A helical minibinder against an Escherichia coli zinc-finger-containing protein

The starting design is a 71-residue minibinder with three helices and a C-terminal tail: SFERILRKLRRMMRSGKYTDDELIDVLMQFFSEAKADKTPEGKAAAKEILAMLQKALARQMRRSGELYQDY

Its target is a zinc-finger-containing protein from Escherichia coli, possibly a single domain: IADVRPIVICTYCGNKAQLRKGALMPFSSTPTTENKYYWICSPCNAWVGCHKNSGRPLGTPAKENLRILRAQVRKLFDSYQQKTNISRNEANRWLSRKLNCRIHECHIGYFNESMCNRASEILITEINKLAKNTYPPDSF

Predicted structure:
């Protein structure tokens, strides 16, 4: 891990989170998670992962419901990027404009619940516009 | 009528007949329809559909055990 560790503060209790290897996290390990690192606030049962090959946090520690919302946004974001066939940088700029946030400050790992809901609504709307859908035959 | 749609969605959620992906696709479609309707009924429906979508996604992620751990 890097020679200078960031300070990661739990937004729920204000205490410092601790860096922990995925194999030691309170979730079931997989080959993809066991060697990753996470910043965890154990009292709050809140955590966030790191950027590849570093101790830099992807965002703020999150409890399960917030992690689910962030994952939903990420899944929708990846789908939007795939369907539009634009670069990751272009997709990031687009989303930051829609959310009215600066691109360097508009990372899913930092979103609170309100921002996650806003992002999801935007992404769902735009993905549906891209779909070449007719109504389902006779079922609706 | 959104009330008819909501009853259908609630039955789909309870039935166990649909995969998580199928439920999420349907919920996404009706969420967009409800959001496009600017009436109080449409807004209320969108809120309930978003809650259903959150439940479906949570269930999917718990079954997989890995997708949401990073955020």

Binder helices 2 and 3 lie against two target helices, one carrying I68, Q72 and K75, the other E121, I124 and N128. The binder's tail reaches target W47, G49 and R74, while binder K8 and F30 meet the target's terminal F140. None of these binders has been made or assayed; all structures and binding effects are predictions. Each mutant is built on and compared with the parent, the best design up to that point.

(1) Q69F leaves predicted affinity about unchanged. In the binder's tail, glutamine touches target F27 and hydrogen-bonds to W47. Phenylalanine gives up that bonding but packs against target F27, Y38 and W47, while binder D70 loses its hydrogen bond to target Y38. Aromatic packing may roughly repay the lost polar contacts. The parent stays.

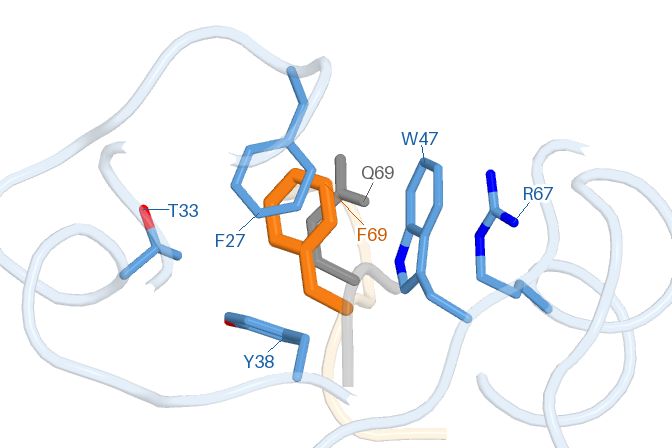
Q69F near target F27, Y38 and W47, with the old side chain gray, the new one orange and target residues blue. In every panel, a dashed line is a polar contact in that particular model; the description keeps to bonds found in a majority of the models.

(2) With F31M and Q69F together, computed binding goes down. The parent's F31, on helix 2, rests on target E121 and I124; the mutant cannot be placed reliably. Since Q69F alone is neutral, suspicion falls on replacing a rigid ring with flexible methionine, although the combination could be responsible.

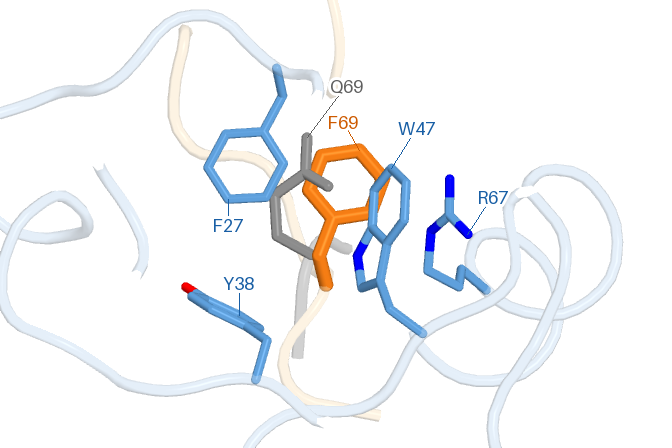
Q69F beside target F27, Y38, W47 and R67.

(3) R62Y comes out behind in the prediction. The arginine, on helix 3, forms a salt bridge with target E64, and the tyrosine mutant has no dependable binding mode. Both charge and shape change, so the lost bridge need not be the cause; a bulky ring may simply suit this spot poorly.

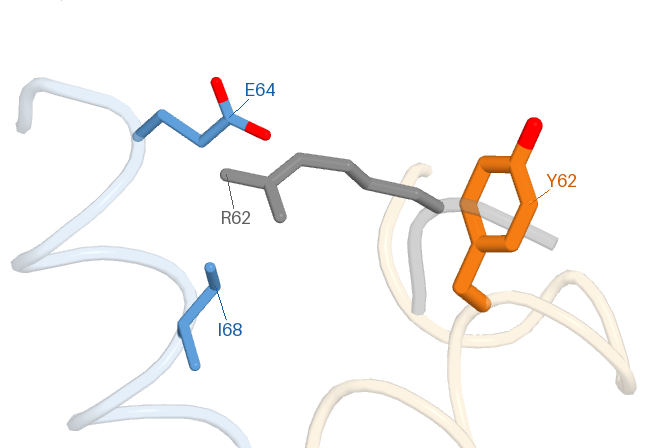
R62Y next to target E64 and I68.

(4) Predicted affinity decreases with S32N and Y71D. In the parent, S32 on helix 2 hydrogen-bonds to target N128, and the terminal Y71 lies against target R70, R74, I108 and G109. Aspartate might complement the arginines but lacks the ring's broad surface. The mutant's placement is uncertain, and neither swap can be singled out.

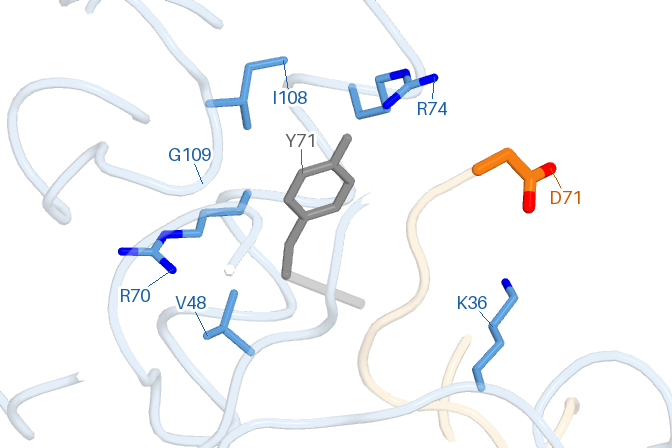
Y71D laid onto the parent's pose, near target R70, R74, I108 and G109.

(5) The pair S32T and R62L is inferior by the score. Threonine keeps a hydroxyl where serine bonds to target N128, but adds a branch that helices tend to disfavor. Leucine puts a hydrocarbon where arginine pairs with target E64. With no trustworthy pose, the cause remains open, and the starting design is still the parent.

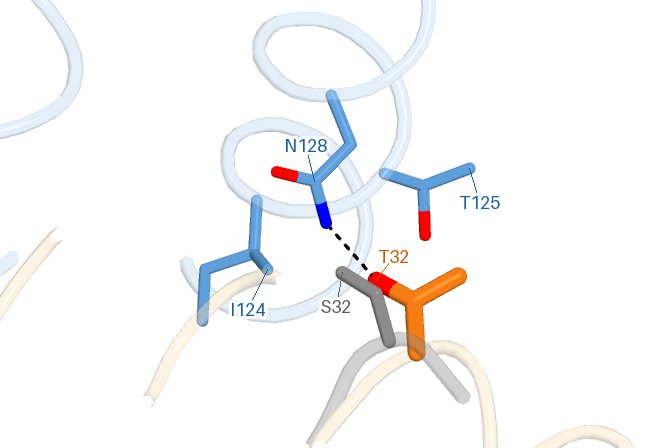
S32T near target I124, T125 and N128.

(6) With L50F and Y68N, predicted affinity increases. On helix 3, L50 only grazes target Q72, whereas F50 lies across target N117, S120, E121 and I124. In the tail, N68 gives up tyrosine's hydrogen bond to target E64 and its contact with I68. Binder Q54 and M61 also gain contacts with target Q72. The larger ring filling spare room is a plausible explanation, though it is not tested alone. Both swaps enter the parent.

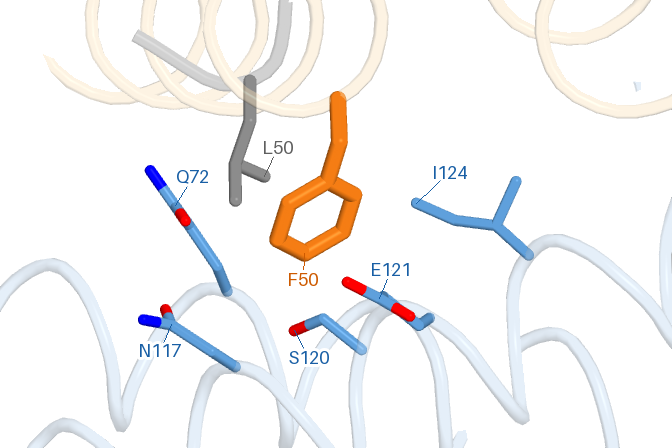
L50F among target Q72, N117, S120, E121 and I124.

(7) Computed binding goes down with M61T. Methionine extends from helix 3 over target A71, Q72 and K75, while threonine only brushes Q72. Binder R62 gains contact with target I68, and binder S32 loses its bond to target N128. The short, polar side chain probably cannot cover this patch, where even glutamine and lysine offer nonpolar stems for packing.

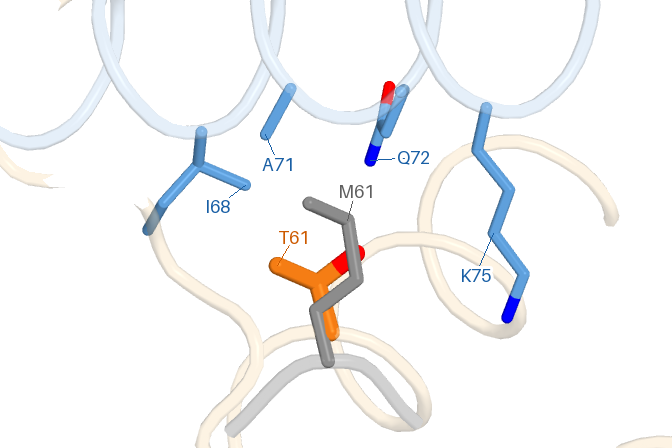
M61T facing target I68, A71, Q72 and K75.

(8) D25Y with M61H comes out behind in the prediction. D25, on helix 2, has no persistent contact with the target in this parent. Histidine puts a polar ring where methionine covers target A71, Q72 and K75. A preference for nonpolar packing at 61 would fit, but the pose is unresolved and D25Y may contribute.

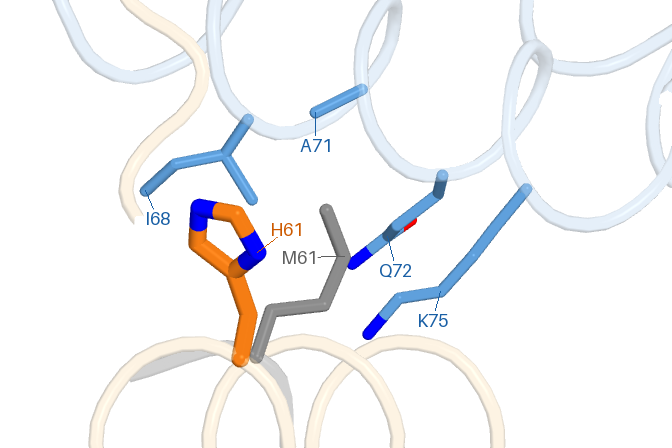
M61H beside target I68, A71, Q72 and K75.

(9) Predicted affinity decreases with F50N and Q69R, and no reliable complex emerges. Asparagine removes the ring that spans target N117 to I124. Arginine adds positive charge to the tail, where glutamine meets target F27, Y38 and W47, near target R67. Lost packing or charge repulsion could each be responsible.

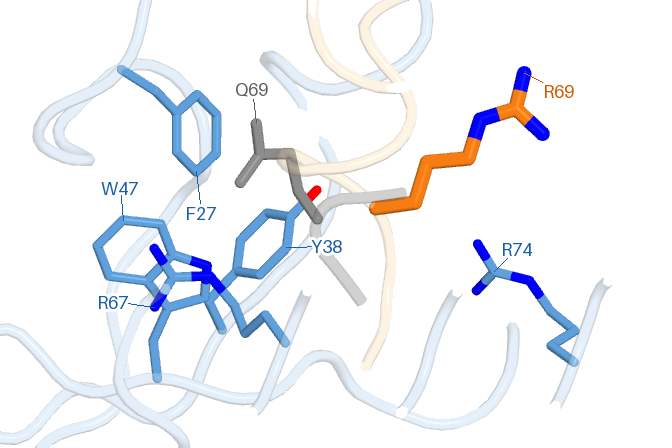
Q69R near target F27, Y38, W47, R67 and R74.

(10) A58G with Q69E leaves computed binding essentially level. Alanine on helix 3 only skims target I68 and Q72, so glycine has little contact to lose. Glutamate retains glutamine's packing on target F27 and Y38 and the backbone hydrogen bond to W47. Position 69 again appears tolerant. Neither swap is kept.

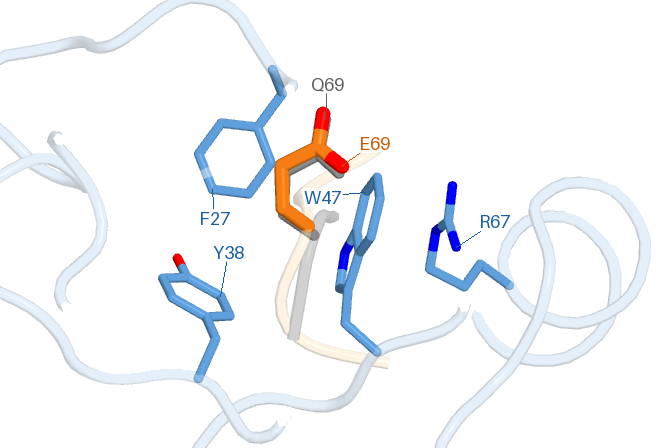
Q69E beside target F27, Y38, W47 and R67.

(11) R62Q ties with the parent in the prediction. The salt bridge to target E64 disappears and glutamine finds no lasting partner, while binder Y71 gains contact with target I108. The bridge therefore seems dispensable, and its loss is unlikely to explain R62Y. A flexible polar side chain may be enough here. The parent retains arginine.

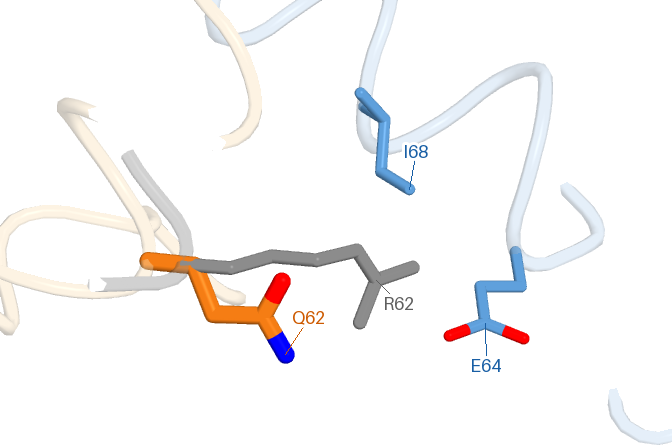
R62Q next to target E64 and I68.

(12) A58T increases predicted affinity by a large margin. Where alanine hardly reaches the target, threonine packs against I68 and hydrogen-bonds to Q72. Binder Q54 and L57 also gain packing on target Q72 and K75, respectively. Threonine's methyl and hydroxyl appear well matched to a nonpolar and a polar neighbor sitting side by side. This single swap joins the parent.

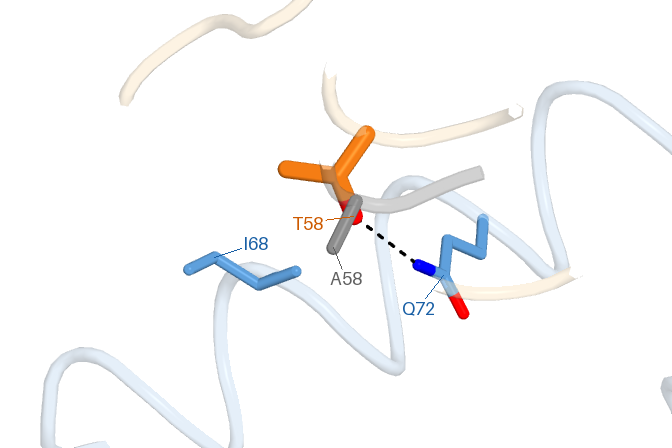
A58T beside target I68 and Q72.

(13) Computed binding goes up with V26I and M61L. On helix 2, valine only grazes target F140, whereas the larger isoleucine packs against Y135 and F140. Leucine keeps methionine's contacts with target A71, Q72 and K75. Binder K8 gains a hydrogen bond to the backbone of target P137, and binder Y18 meets F140, although the bond from binder S32 to target N128 is lost. Closer packing around the target's C-terminal loop may explain the gain, but the swaps are not separated. Both are carried forward.

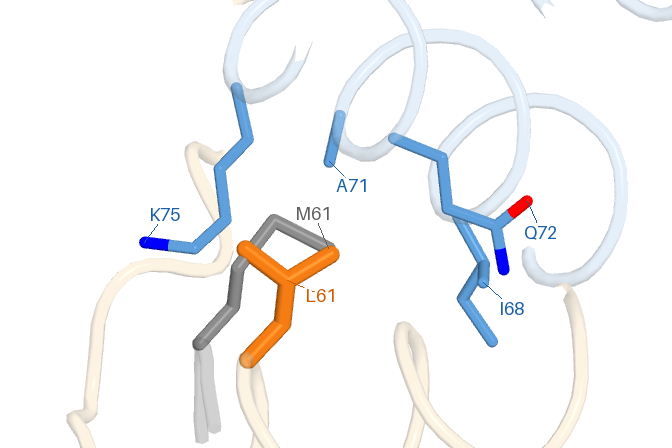
M61L facing target I68, A71, Q72 and K75.

(14) L67A with Y71W falls far behind in the prediction. In the tail, alanine loses leucine's contact with target I68. Tryptophan touches target R74 and I108 but gives up tyrosine's contacts with target L58, R70 and G109, including the backbone hydrogen bond to R70. Either change could loosen the tail. Farther away, binder K8, Y18 and D25 lose their contacts with target P137, F140 and Y135, respectively.

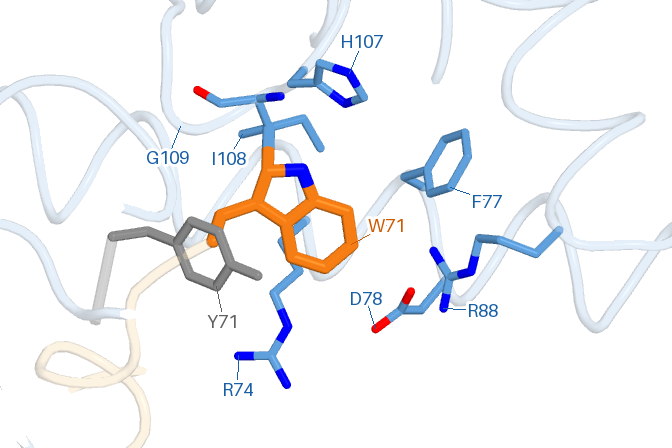
Y71W near target R74, F77, I108 and G109.

(15) Predicted affinity decreases sharply with F31M and L57A. Methionine still touches target E121 and I124, as phenylalanine does. On helix 3, alanine keeps leucine's contact with target Q72 but no longer reaches L76, which binder M28 now touches. Thinner hydrophobic packing at either position could matter, and F31M also features in the inferior mutant 2. The same K8, Y18 and D25 contacts are lost.

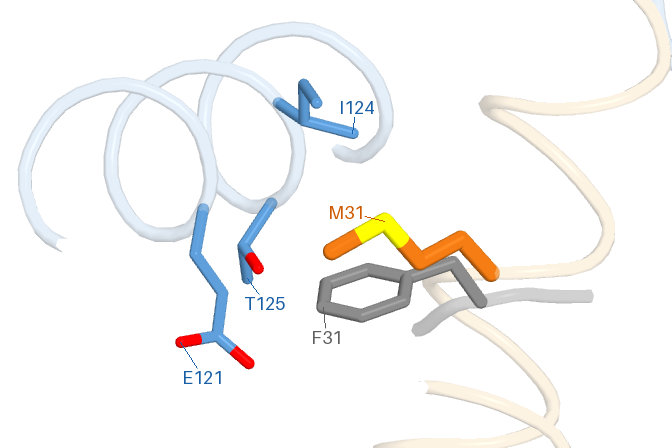
F31M against target E121, I124 and T125.

(16) The mutant with S32G and L61N is far inferior by the score. Glycine keeps little of serine's contact with target N128 and may weaken helix 2, although the backbone of binder M28 gains a bond to N128. Asparagine loses leucine's hold on target A71, Q72 and K75, echoing M61T, though it is not isolated here. The K8, Y18 and D25 contacts vanish again; their loss after such different swaps suggests they are fragile.

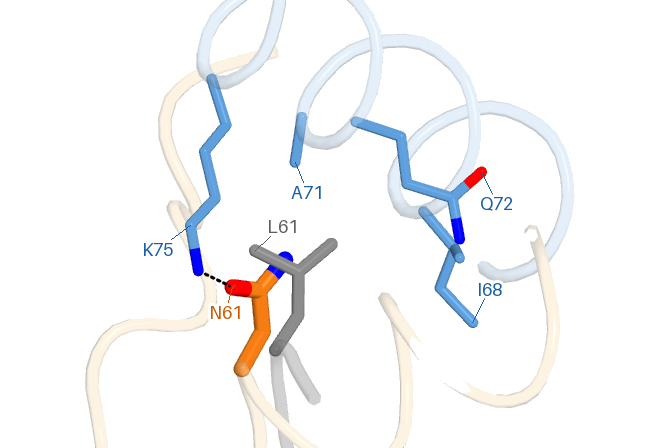
L61N near target I68, A71, Q72 and K75.

(17) With Q29I and F50L, computed binding goes down. Q29, on helix 2, packs against target T134 and Y135 and hydrogen-bonds to the Y135 backbone; isoleucine cannot make that bond and only brushes the loop. Leucine retains just target E121 from the patch that F50 covers. Binder K8, Y18 and D25 lose the same contacts, while binder K8, F30 and S32 gain others with target S139, P136 and N128. Either swap could account for the decline, and neither is kept.

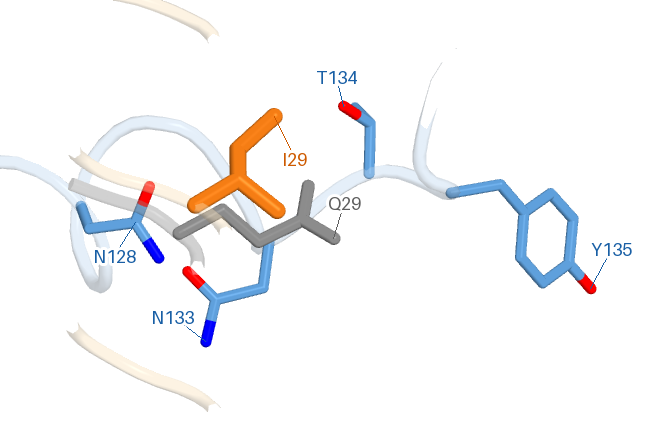
Q29I beside target N128, N133, T134 and Y135.

The best design overall is mutant 13, which carries V26I, L50F, A58T, M61L and Y68N. It has a confidently modelled interface and is far ahead of the start in the prediction. Its sequence is: SFERILRKLRRMMRSGKYTDDELIDILMQFFSEAKADKTPEGKAAAKEIFAMLQKALTRQLRRSGELNQDY

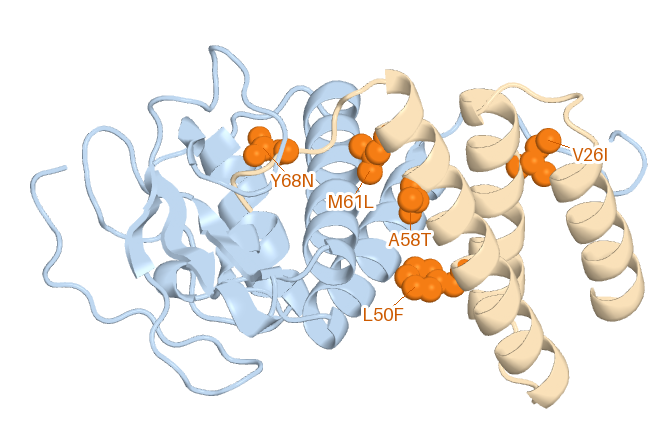
The final complex, with the target pale blue, the binder pale orange and side chains that differ from the start as orange spheres.

Against this target, the predictions favor close packing along both of the contacted helices. The clearest preference is for threonine at binder position 58, which offers a methyl to target I68 and a hydroxyl to Q72. Position 61 appears to need a nonpolar side chain with reach, such as leucine or methionine, over target A71, Q72 and K75. Evidence from paired swaps supports phenylalanines at binder 31 and 50 around target E121 and I124, and leucine at binder 57 against target L76.

At the edges, the favored design meets target Y135 and F140 with hydrophobic I26 and F30, and bonds Q29 to the target backbone. Its tail rests L67 on target I68 and Y71 against target R70 and R74. Binder position 69 accepts glutamine, phenylalanine or glutamate, and position 62 does about as well with glutamine as with arginine. The predictions argue against threonine at 61 and tyrosine at 62 and, less directly, against other polar residues at 61, smaller side chains at 31, 50, 57 or 67, and replacing S32 or Y71.